Interviewer: The target is a KTSC domain-containing protein from Sphingomonadales: MPQAGLTMLGENFVSSAIASGRYHLASCRMSLMFTSGRSFDFCHVPLRIWEGLCAAPSKGRYYNQFIRDKFNCR

The starting binder is an antibody Fv: VH: QVQLVESGGGLIQPGGSLRLSCAVSGFTISKLISTWVRQAPGKGLEWVSVIFPSGSTYYADSVVGRFTISRDNSKNTLYLQMNSLRAEDTAVYYCASSKFTGETFYSFKYWGQGTLVTVSS VL: DIQMTQSPSTLSASVGDRVTITCRASQSIYSYLAWYQQKPGKAPKLLIYDASSLQSGVPSRFSGSGSGTEFTLTISSLQPDDFATYYCQQNYGASFGTFGQGTKVDIK

Backbone model:
């Protein structure tokens, strides 16, 4: 039953911009697959940002406002 | 105004079960990040569990597998089901919430007054 | 797993003193830190969020600073209402909102 703290979260989105995402709880790393076919990695992403993307009515608008250019891995 | 009222605390024997409730008024619970935080007598605050608007739940290692956070949107109420209780679970249990907007991190602004759970023979 | 360590555990101060409490994280939490005040028998009260943002209704003598692994809460001129226990909380990583162990501010 308990698997807290070690989980890779995944979501397939209904979105014209972002097809899917993965979020690793322990490292706070996120990977997004865009509908263009390109994937991008993001680092130091707080859990609430992942949860916000999952709950957002528009994934593309949420991305542009809260994710784009904010969590670069370098 | 968002108000939180906990209930369901009491005395229970080790290995027992207890369900805590947190009635929410002044805001829709499905749009809150909601959490349980406990405080053992004379000790500091310990985060227990969180539920997000998405329905996702997360647990502290000390309670995972024994405790379940849930909500009933029709009753605007948060729950904590506590099973296999141990003496170290003795604490005042607070529910706490923040409004979820998806913009920036929100710290817990809204707190109940707590309900005491005592696990003792 | 992110551990939060506060210092000092207890301090004694007089009304009018400048008080500084430190919170250290075991790894970078960027600015994802909150400060709470708690008085005996009462629920915690949010003071500072996002390391430095003052919560509405909190007196301006409270301020927060820091980023990364080290954070401070400052009370510029201690008032009688400020004798309480203070907690930091990280809200960044997989530990899901761990608290520091607390700092009790006592009257001298």
């Amino acid at each position: 039953m308990p698997q807290a703290g070690l989980t890779m979260l995944g979501e397939n989105f209904v979105s014209s911009a972002i097809a899917s995402g993965r979020y690793h709880l322990a490292s706070c790393r996120m990977s997004l697959m865009f509908t263009s076919g390109r994937s991008f990695d993001f680092c130091h992403v707080p859990l609430r940002i992942w949860e916000g993307l999952c709950a957002a009515p528009s994934k593309g608008r949420y991305y542009n406002q809260f994710i784009r250019d904010k969590f670069n891995c370098r | 105004q968002v108000q939180l009222v906990e209930s369901g605390g009491g005395l229970i024997q080790p290995g027992g079960s207890l369900r805590l409730s947190c009635a929410v008024s002044g805001f829709t619970i499905s749009k809150l990040i909601s959490t349980w935080v406990r405080q053992a007598p004379g000790k500091g605050l310990e985060w227990v569990s969180v539920i997000f608007p998405s329905g996702s739940t997360y647990y502290a290692d000390s309670v995972v597998g024994r405790f379940t956070i849930s909500r009933d949107n029709s009753k605007n109420t948060l729950y904590l089901q506590m099973n296999s209780l141990r003496a170290e679970d003795t604490a005042v249990y607070y529910c706490a919430s923040s409004k979820f907007t998806g913009e920036t991190f929100y710290s817990f602004k809204y707190w109940g007054q707590g309900t005491l759970v005592t696990v003792s023979s | 797993d992110i551990q939060m360590t506060q210092s000092p555990s207890t301090l004694s101060a007089s009304v009018g003193d400048r008080v500084t409490i430190t919170c250290r994280a075991s790894q970078s939490i960027y600015s994802y830190l909150a400060w709470y005040q708690q008085k005996p028998g009462k629920a915690p009260k949010l003071l500072i969020y996002d390391a430095s943002s003052l919560q509405s209704g909190v007196p301006s003598r409270f301020s927060g600073s820091g980023s990364g692994t080290e954070f401070t809460l400052t009370i510029s001129s201690l008032q009688p209402d400020d004798f309480a226990t203070y907690y930091c909380q990280q809200n960044y990583g997989a530990s899901f909102g761990t608290f520091g162990q607390g700092t009790k501010v006592d009257i001298k």

How does it sit?

Designer: All structures and outcomes here are predictions from modeled complexes, not measurements. Numbering is sequential along each chain. Heavy S54, S56 and Y58 hydrogen-bond to the target's helical E51, with heavy F52 and F100 packed alongside. Heavy Y58 also covers target L9, L25 and L47. Light Y30, Y32 and Y92 gather around the target loop bearing H44 and P46, and light A94 meets target L25.

Interviewer: The first trial pairs heavy F52N with heavy F105Y. In CDR-H2, F52 lies against target L47, R48 and E51; in CDR-H3, F105 grazes R48. Does predicted binding improve or worsen?

Designer: Neither; it looks neutral. Heavy N52 keeps only target E51, but heavy Y105 packs against target R48, light D50 forms a salt bridge with that arginine, and heavy F100 reaches target A55. These gains may offset the lost ring.

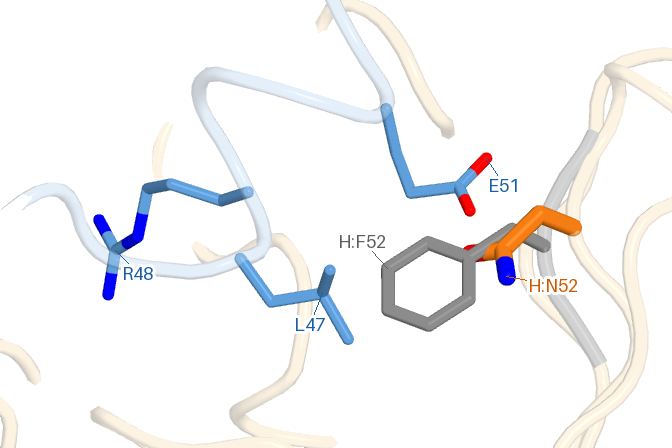
Heavy F52N beside target L47, R48 and E51, with the old side chain gray, the new one orange and target residues blue. The close-ups each come from a single predicted structure, whose polar contacts are dashed; only those that persist from model to model count as bonds in the text.

Interviewer: Can I order heavy F52R with light Y92F without worrying about losing binding? Besides that heavy ring, this changes the CDR-L3 tyrosine resting on target C28, H44 and P46.

Designer: No, binding likely drops sharply, and no reliable pose emerges. An arginine near target R48 could be repelled, though the substitutions aren't tested separately.

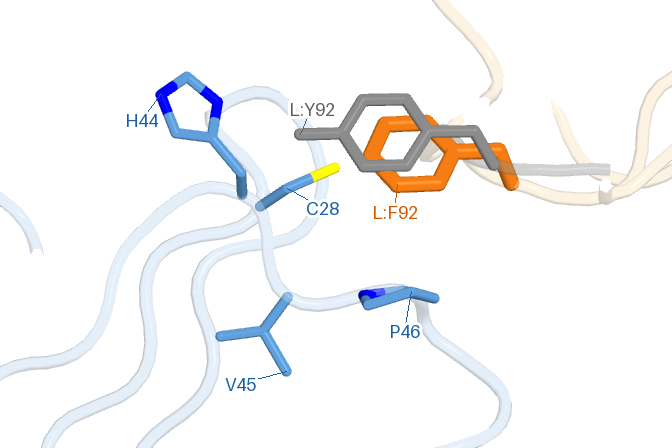
Light Y92F with target C28, H44, V45 and P46.

Interviewer: Heavy S56 hydrogen-bonds to target E51, and heavy F100 covers target E51 and G52. Are heavy S56Y and F100L likely to reinforce the interaction?

Designer: No, they likely undermine it badly, leaving the placement uncertain. Glycine exposes a flat patch of helix that may suit a ring better than leucine, or the tyrosine may crowd E51.

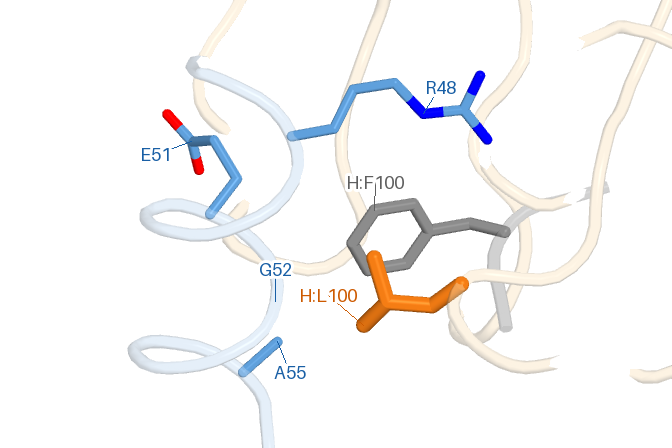
Heavy F100L with target R48, E51, G52 and A55.

Interviewer: How do heavy F52Y and Y59S alter recognition? F52 touches target L47, R48 and E51, while Y59 has no lasting contact.

Designer: Predicted recognition is essentially unchanged, so the working design is still the starting one. Heavy Y52 meets the same residues, presumably because the ring survives, and heavy S59 stays off the target.

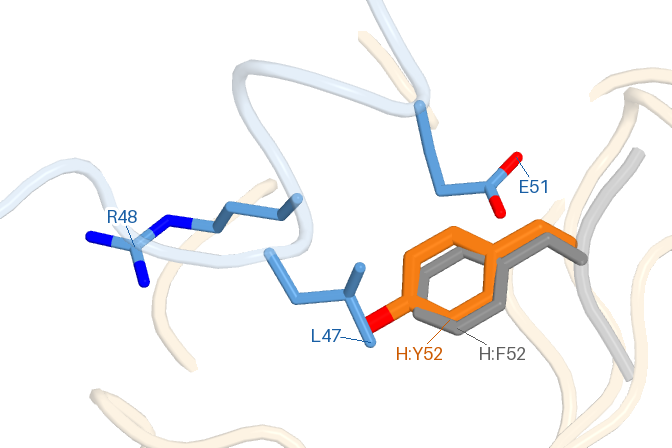
Heavy F52Y with target L47, R48 and E51.

Interviewer: Light Y30, in CDR-L1, leans on target H44, which light Y92 also touches. With light Y30G and Y92F, does the binder become less sticky?

Designer: No, it's predicted to be about equally sticky, and neither substitution is kept. Light G30 loses its contact and the pose shifts. Light F92 retains the tyrosine's partners and adds a backbone-to-backbone hydrogen bond with target L47, while light D50 pairs with target R48. The hydroxyl at light 92 seems dispensable, which points suspicion at heavy F52R in the earlier pairing.

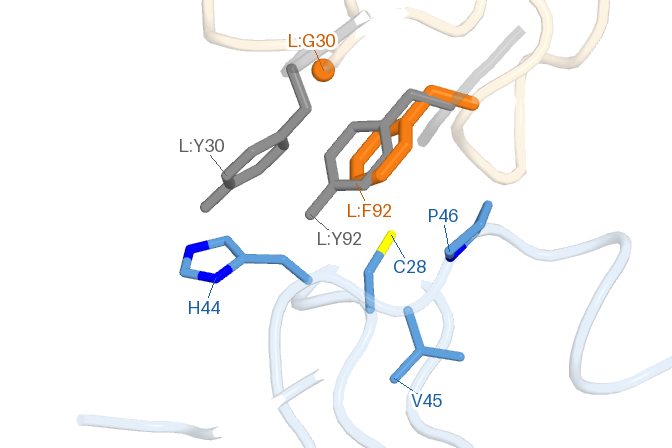
Light Y92F and Y30G with target C28, H44, V45 and P46.

Interviewer: Should I prioritize heavy Y58E with light Y32H and Y92W? Heavy Y58 spans the target leucines and bonds to E51; both light tyrosines touch target P46.

Designer: No, deprioritize it; predicted binding falls steeply, with no dependable pose. Glutamate would strip cover from the leucines and bring negative charge toward target E51, but either ring swap could contribute too.

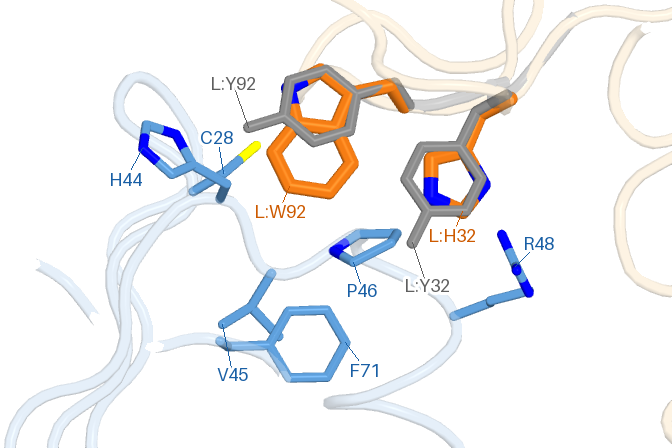
Light Y92W and Y32H, laid onto the earlier design's pose, with target C28, H44, V45, P46, R48 and F71.

Interviewer: Light Y32 rests on target P46, and light F96 makes no consistent contact. Do light Y32R and F96Y improve or worsen predicted binding?

Designer: They worsen it greatly, and the complex can't be placed with confidence. Proline packs well against aromatic faces, so arginine may forfeit that fit while adding charge near target R48. Light F96Y may share responsibility.

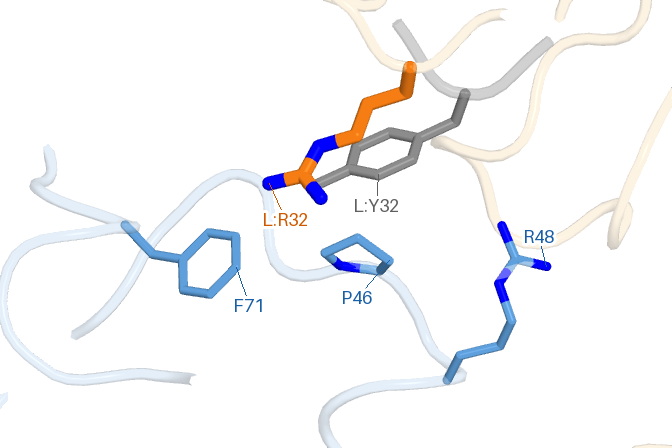
Light Y32R with target P46, R48 and F71.

Interviewer: Can I safely order heavy F52H with light Y32W and Y92L? That replaces the ring on the target's L47, R48 and E51, plus both rings on its P46.

Designer: No, expect much weaker binding. No trustworthy pose shows which matters most, though tryptophan may be too bulky and leucine too poor a match for the proline.

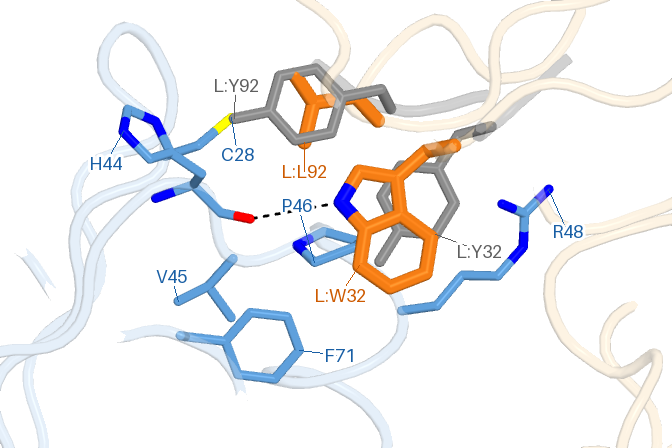
Light Y92L and Y32W with target C28, H44, V45, P46, R48 and F71.

Interviewer: Heavy T104 just brushes target R48, and light Y92 covers target C28, H44 and P46. Are heavy T104S and light Y92K likely to reinforce the interaction?

Designer: No, it's likely undermined severely, without a convincing pose. I suspect the lysine, which trades a broad packing surface for a flexible, charged chain, though it isn't tested alone.

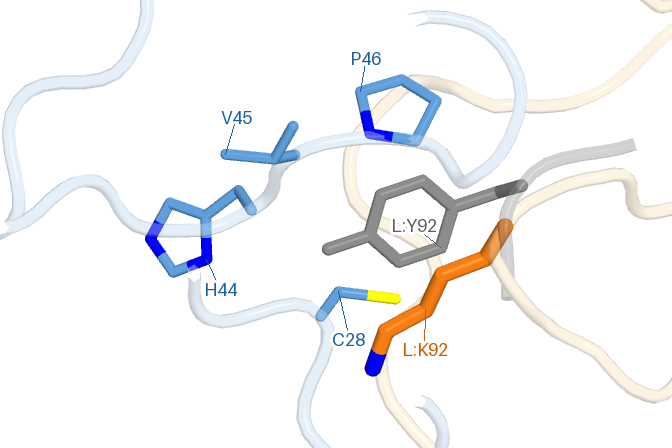
Light Y92K with target C28, H44, V45 and P46.

Interviewer: How do heavy S56H and light Y30H alter recognition? The serine bonds to target E51, and the tyrosine lies against target H44.

Designer: Predicted recognition improves, and this becomes the working design. Heavy H56 keeps the hydrogen bond and adds packing against target E51 and C54, while light H30 stays on target H44. Histidine offers both a donor and a compact ring, which may explain the gain, but the credit belongs to the pair.

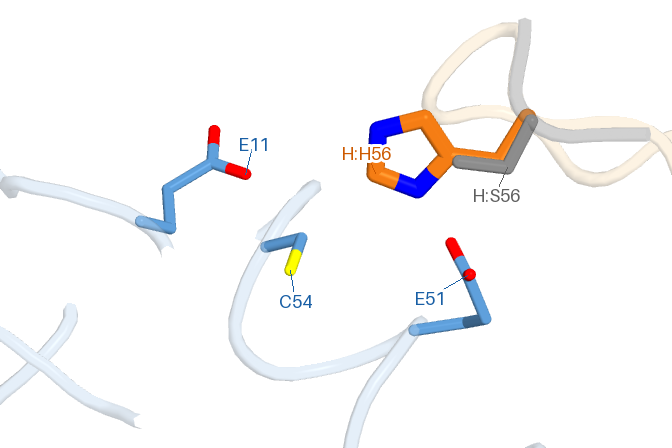
Heavy S56H with target E11, E51 and C54.

Interviewer: With heavy K31N, heavy Y106D and light N91V added, is it less sticky? Only light N91 reaches the target, skimming R48.

Designer: No, it's predicted to become stickier, and all three carry forward. None of the new residues holds a steady contact, so contacts don't explain this. Shedding positive charge might help the approach to target R48, but that is speculation.

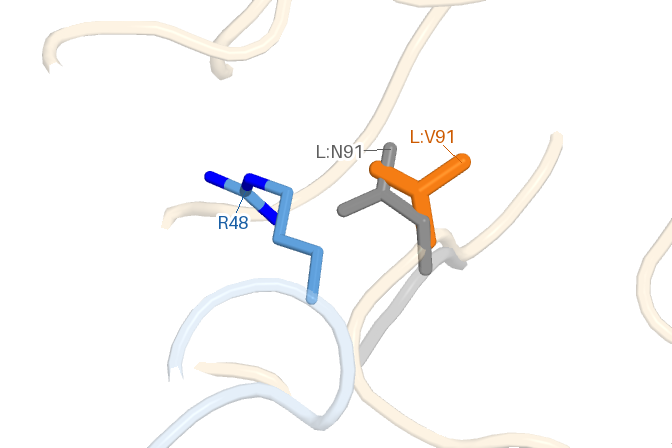
Light N91V with target R48.

Interviewer: Should I prioritize heavy I33A, in CDR-H1, with heavy T104A? Neither residue keeps contact with the target in the working design.

Designer: Yes, predicted binding rises, and both join the working design. Heavy A33 remains out of contact, and heavy A104 only grazes target F66. Elsewhere, heavy Y59 now meets target Q3, and heavy F100 settles against target R48 and E51. Smaller side chains may let neighboring loops seat better.

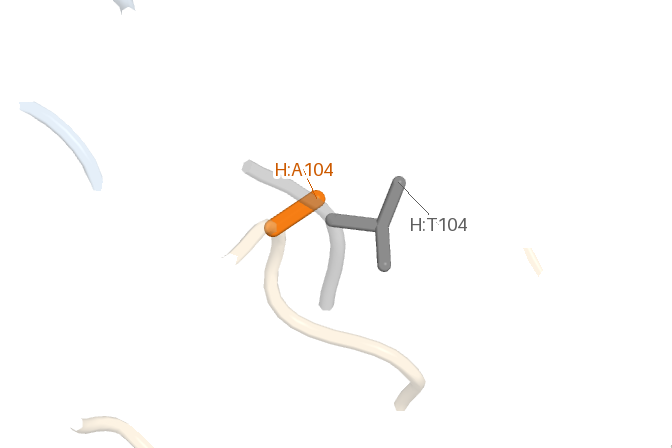
Heavy T104A, with no target residue close enough to be drawn.

Interviewer: Heavy P53 lightly touches target A55, and light F96 now packs against target L47. Do heavy P53L and light F96Y improve or worsen predicted binding?

Designer: They worsen it. Heavy L53 gains nothing, light Y96 leaves target L47 and merely brushes R48, and heavy Y59 loses target Q3. A hydroxyl may sit poorly by the leucine, or removing proline may loosen CDR-H2.

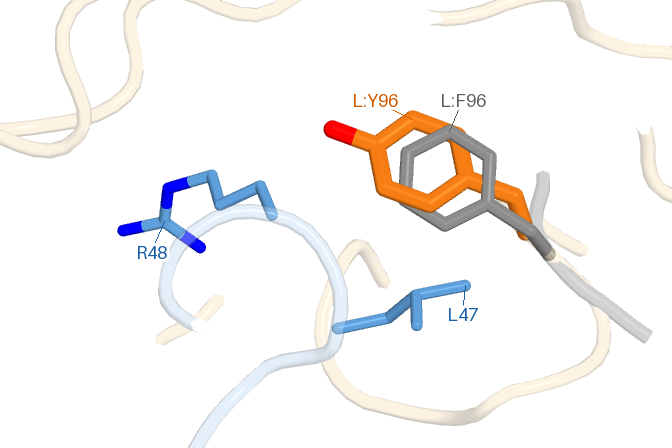
Light F96Y with target L47 and R48.

Interviewer: Can I order heavy F52L with Y59G and keep binding? F52 currently rests on target L47 and E51, and Y59 on target Q3.

Designer: No, binding likely drops a long way. Heavy L52 keeps only target E51, and heavy G59 scarcely reaches target M1. Asparagine and serine were tolerated at these positions in earlier settings, so lost rings may not be the whole explanation; glycine could also make the loop floppy.

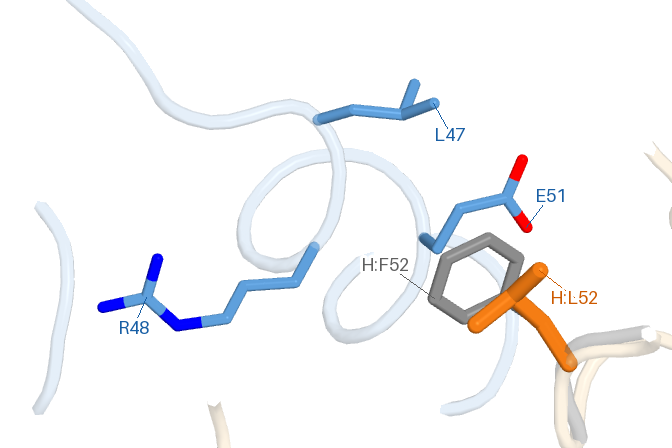
Heavy F52L with target L47, R48 and E51.

Interviewer: Heavy S54 bonds to target E51, heavy F105 packs against target R48, and light H30 now both packs and hydrogen-bonds with target H44. Would heavy S54Y, heavy F105D and light H30T reinforce the interaction?

Designer: No, they likely undermine it. Heavy Y54 bonds to target E11 instead and packs against E11, C54 and A55. Heavy D105 makes a backbone hydrogen bond to target R48, but light T30 loses contact. Also gone are heavy Y59's contact with target Q3 and two links to R48: light D50's salt bridge and light V91's backbone hydrogen bond. The new contacts apparently don't repay those losses.

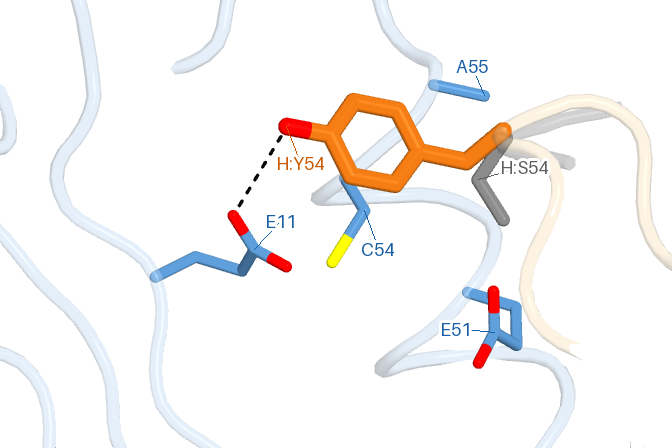
Heavy S54Y with target E11, E51, C54 and A55.

Interviewer: How do heavy F100L, light Y32M and light A94I alter recognition? F100 covers target R48, E51 and G52; Y32, target P46 and R48; and A94, target L25.

Designer: Predicted recognition worsens greatly. Each replacement keeps the same partners, and heavy Y59 loses target Q3, which hardly explains so large a drop. Flat rings may fit these surfaces better, or isoleucine may crowd target L25.

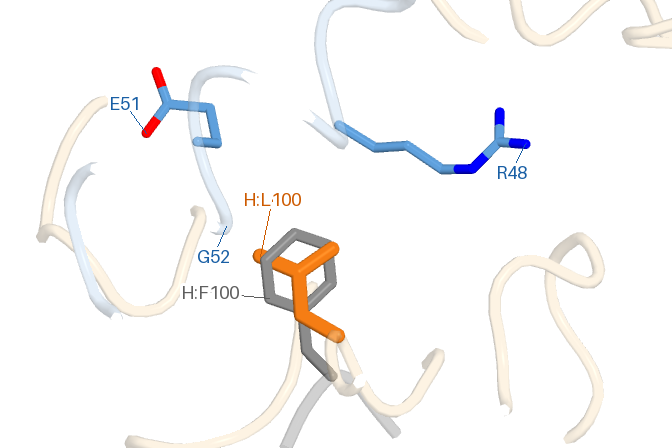
Heavy F100L with target R48, E51 and G52.

Interviewer: Which design comes out best?

Designer: The one carrying heavy K31N, I33A, S56H, T104A and Y106D with light Y30H and N91V. It has a confidently modeled interface and is predicted to bind far better than the start: VH: QVQLVESGGGLIQPGGSLRLSCAVSGFTISNLASTWVRQAPGKGLEWVSVIFPSGHTYYADSVVGRFTISRDNSKNTLYLQMNSLRAEDTAVYYCASSKFTGEAFDSFKYWGQGTLVTVSS VL: DIQMTQSPSTLSASVGDRVTITCRASQSIHSYLAWYQQKPGKAPKLLIYDASSLQSGVPSRFSGSGSGTEFTLTISSLQPDDFATYYCQQVYGASFGTFGQGTKVDIK

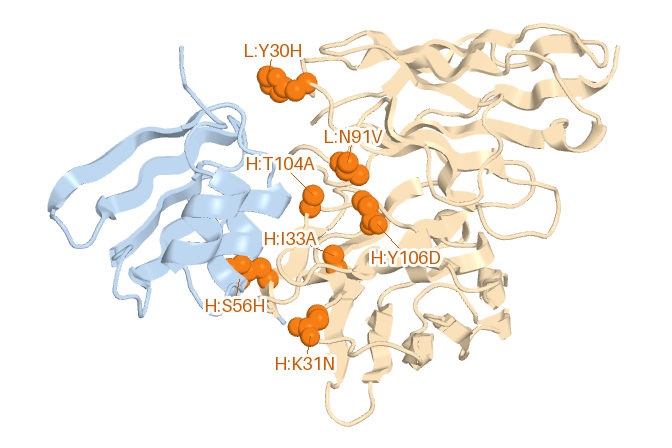
The whole final complex, target pale blue and binder pale orange, with side chains that differ from the start as orange spheres.

Interviewer: What does this target want from a binder?

Designer: The predictions favor hydrogen-bond donors around target E51: serine at heavy 54, histidine at heavy 56 and tyrosine at heavy 58, whose ring also covers the target leucines. They favor phenylalanine at heavy 100 over the helix, phenylalanine or tyrosine at heavy 52, and light F96 on target L47. Target R48 suits light D50's negative charge with heavy F105 alongside. The target loop at H44 and P46 suits histidine at light 30, tyrosine at light 32, and tyrosine or phenylalanine at light 92. Alanines at heavy 33 and 104 are favored together.

They disfavor charged replacements at heavy 52 and 58 or light 32 and 92, and aliphatic replacements for the central rings. Since substitutions always come in groups, each single-position preference remains an inference.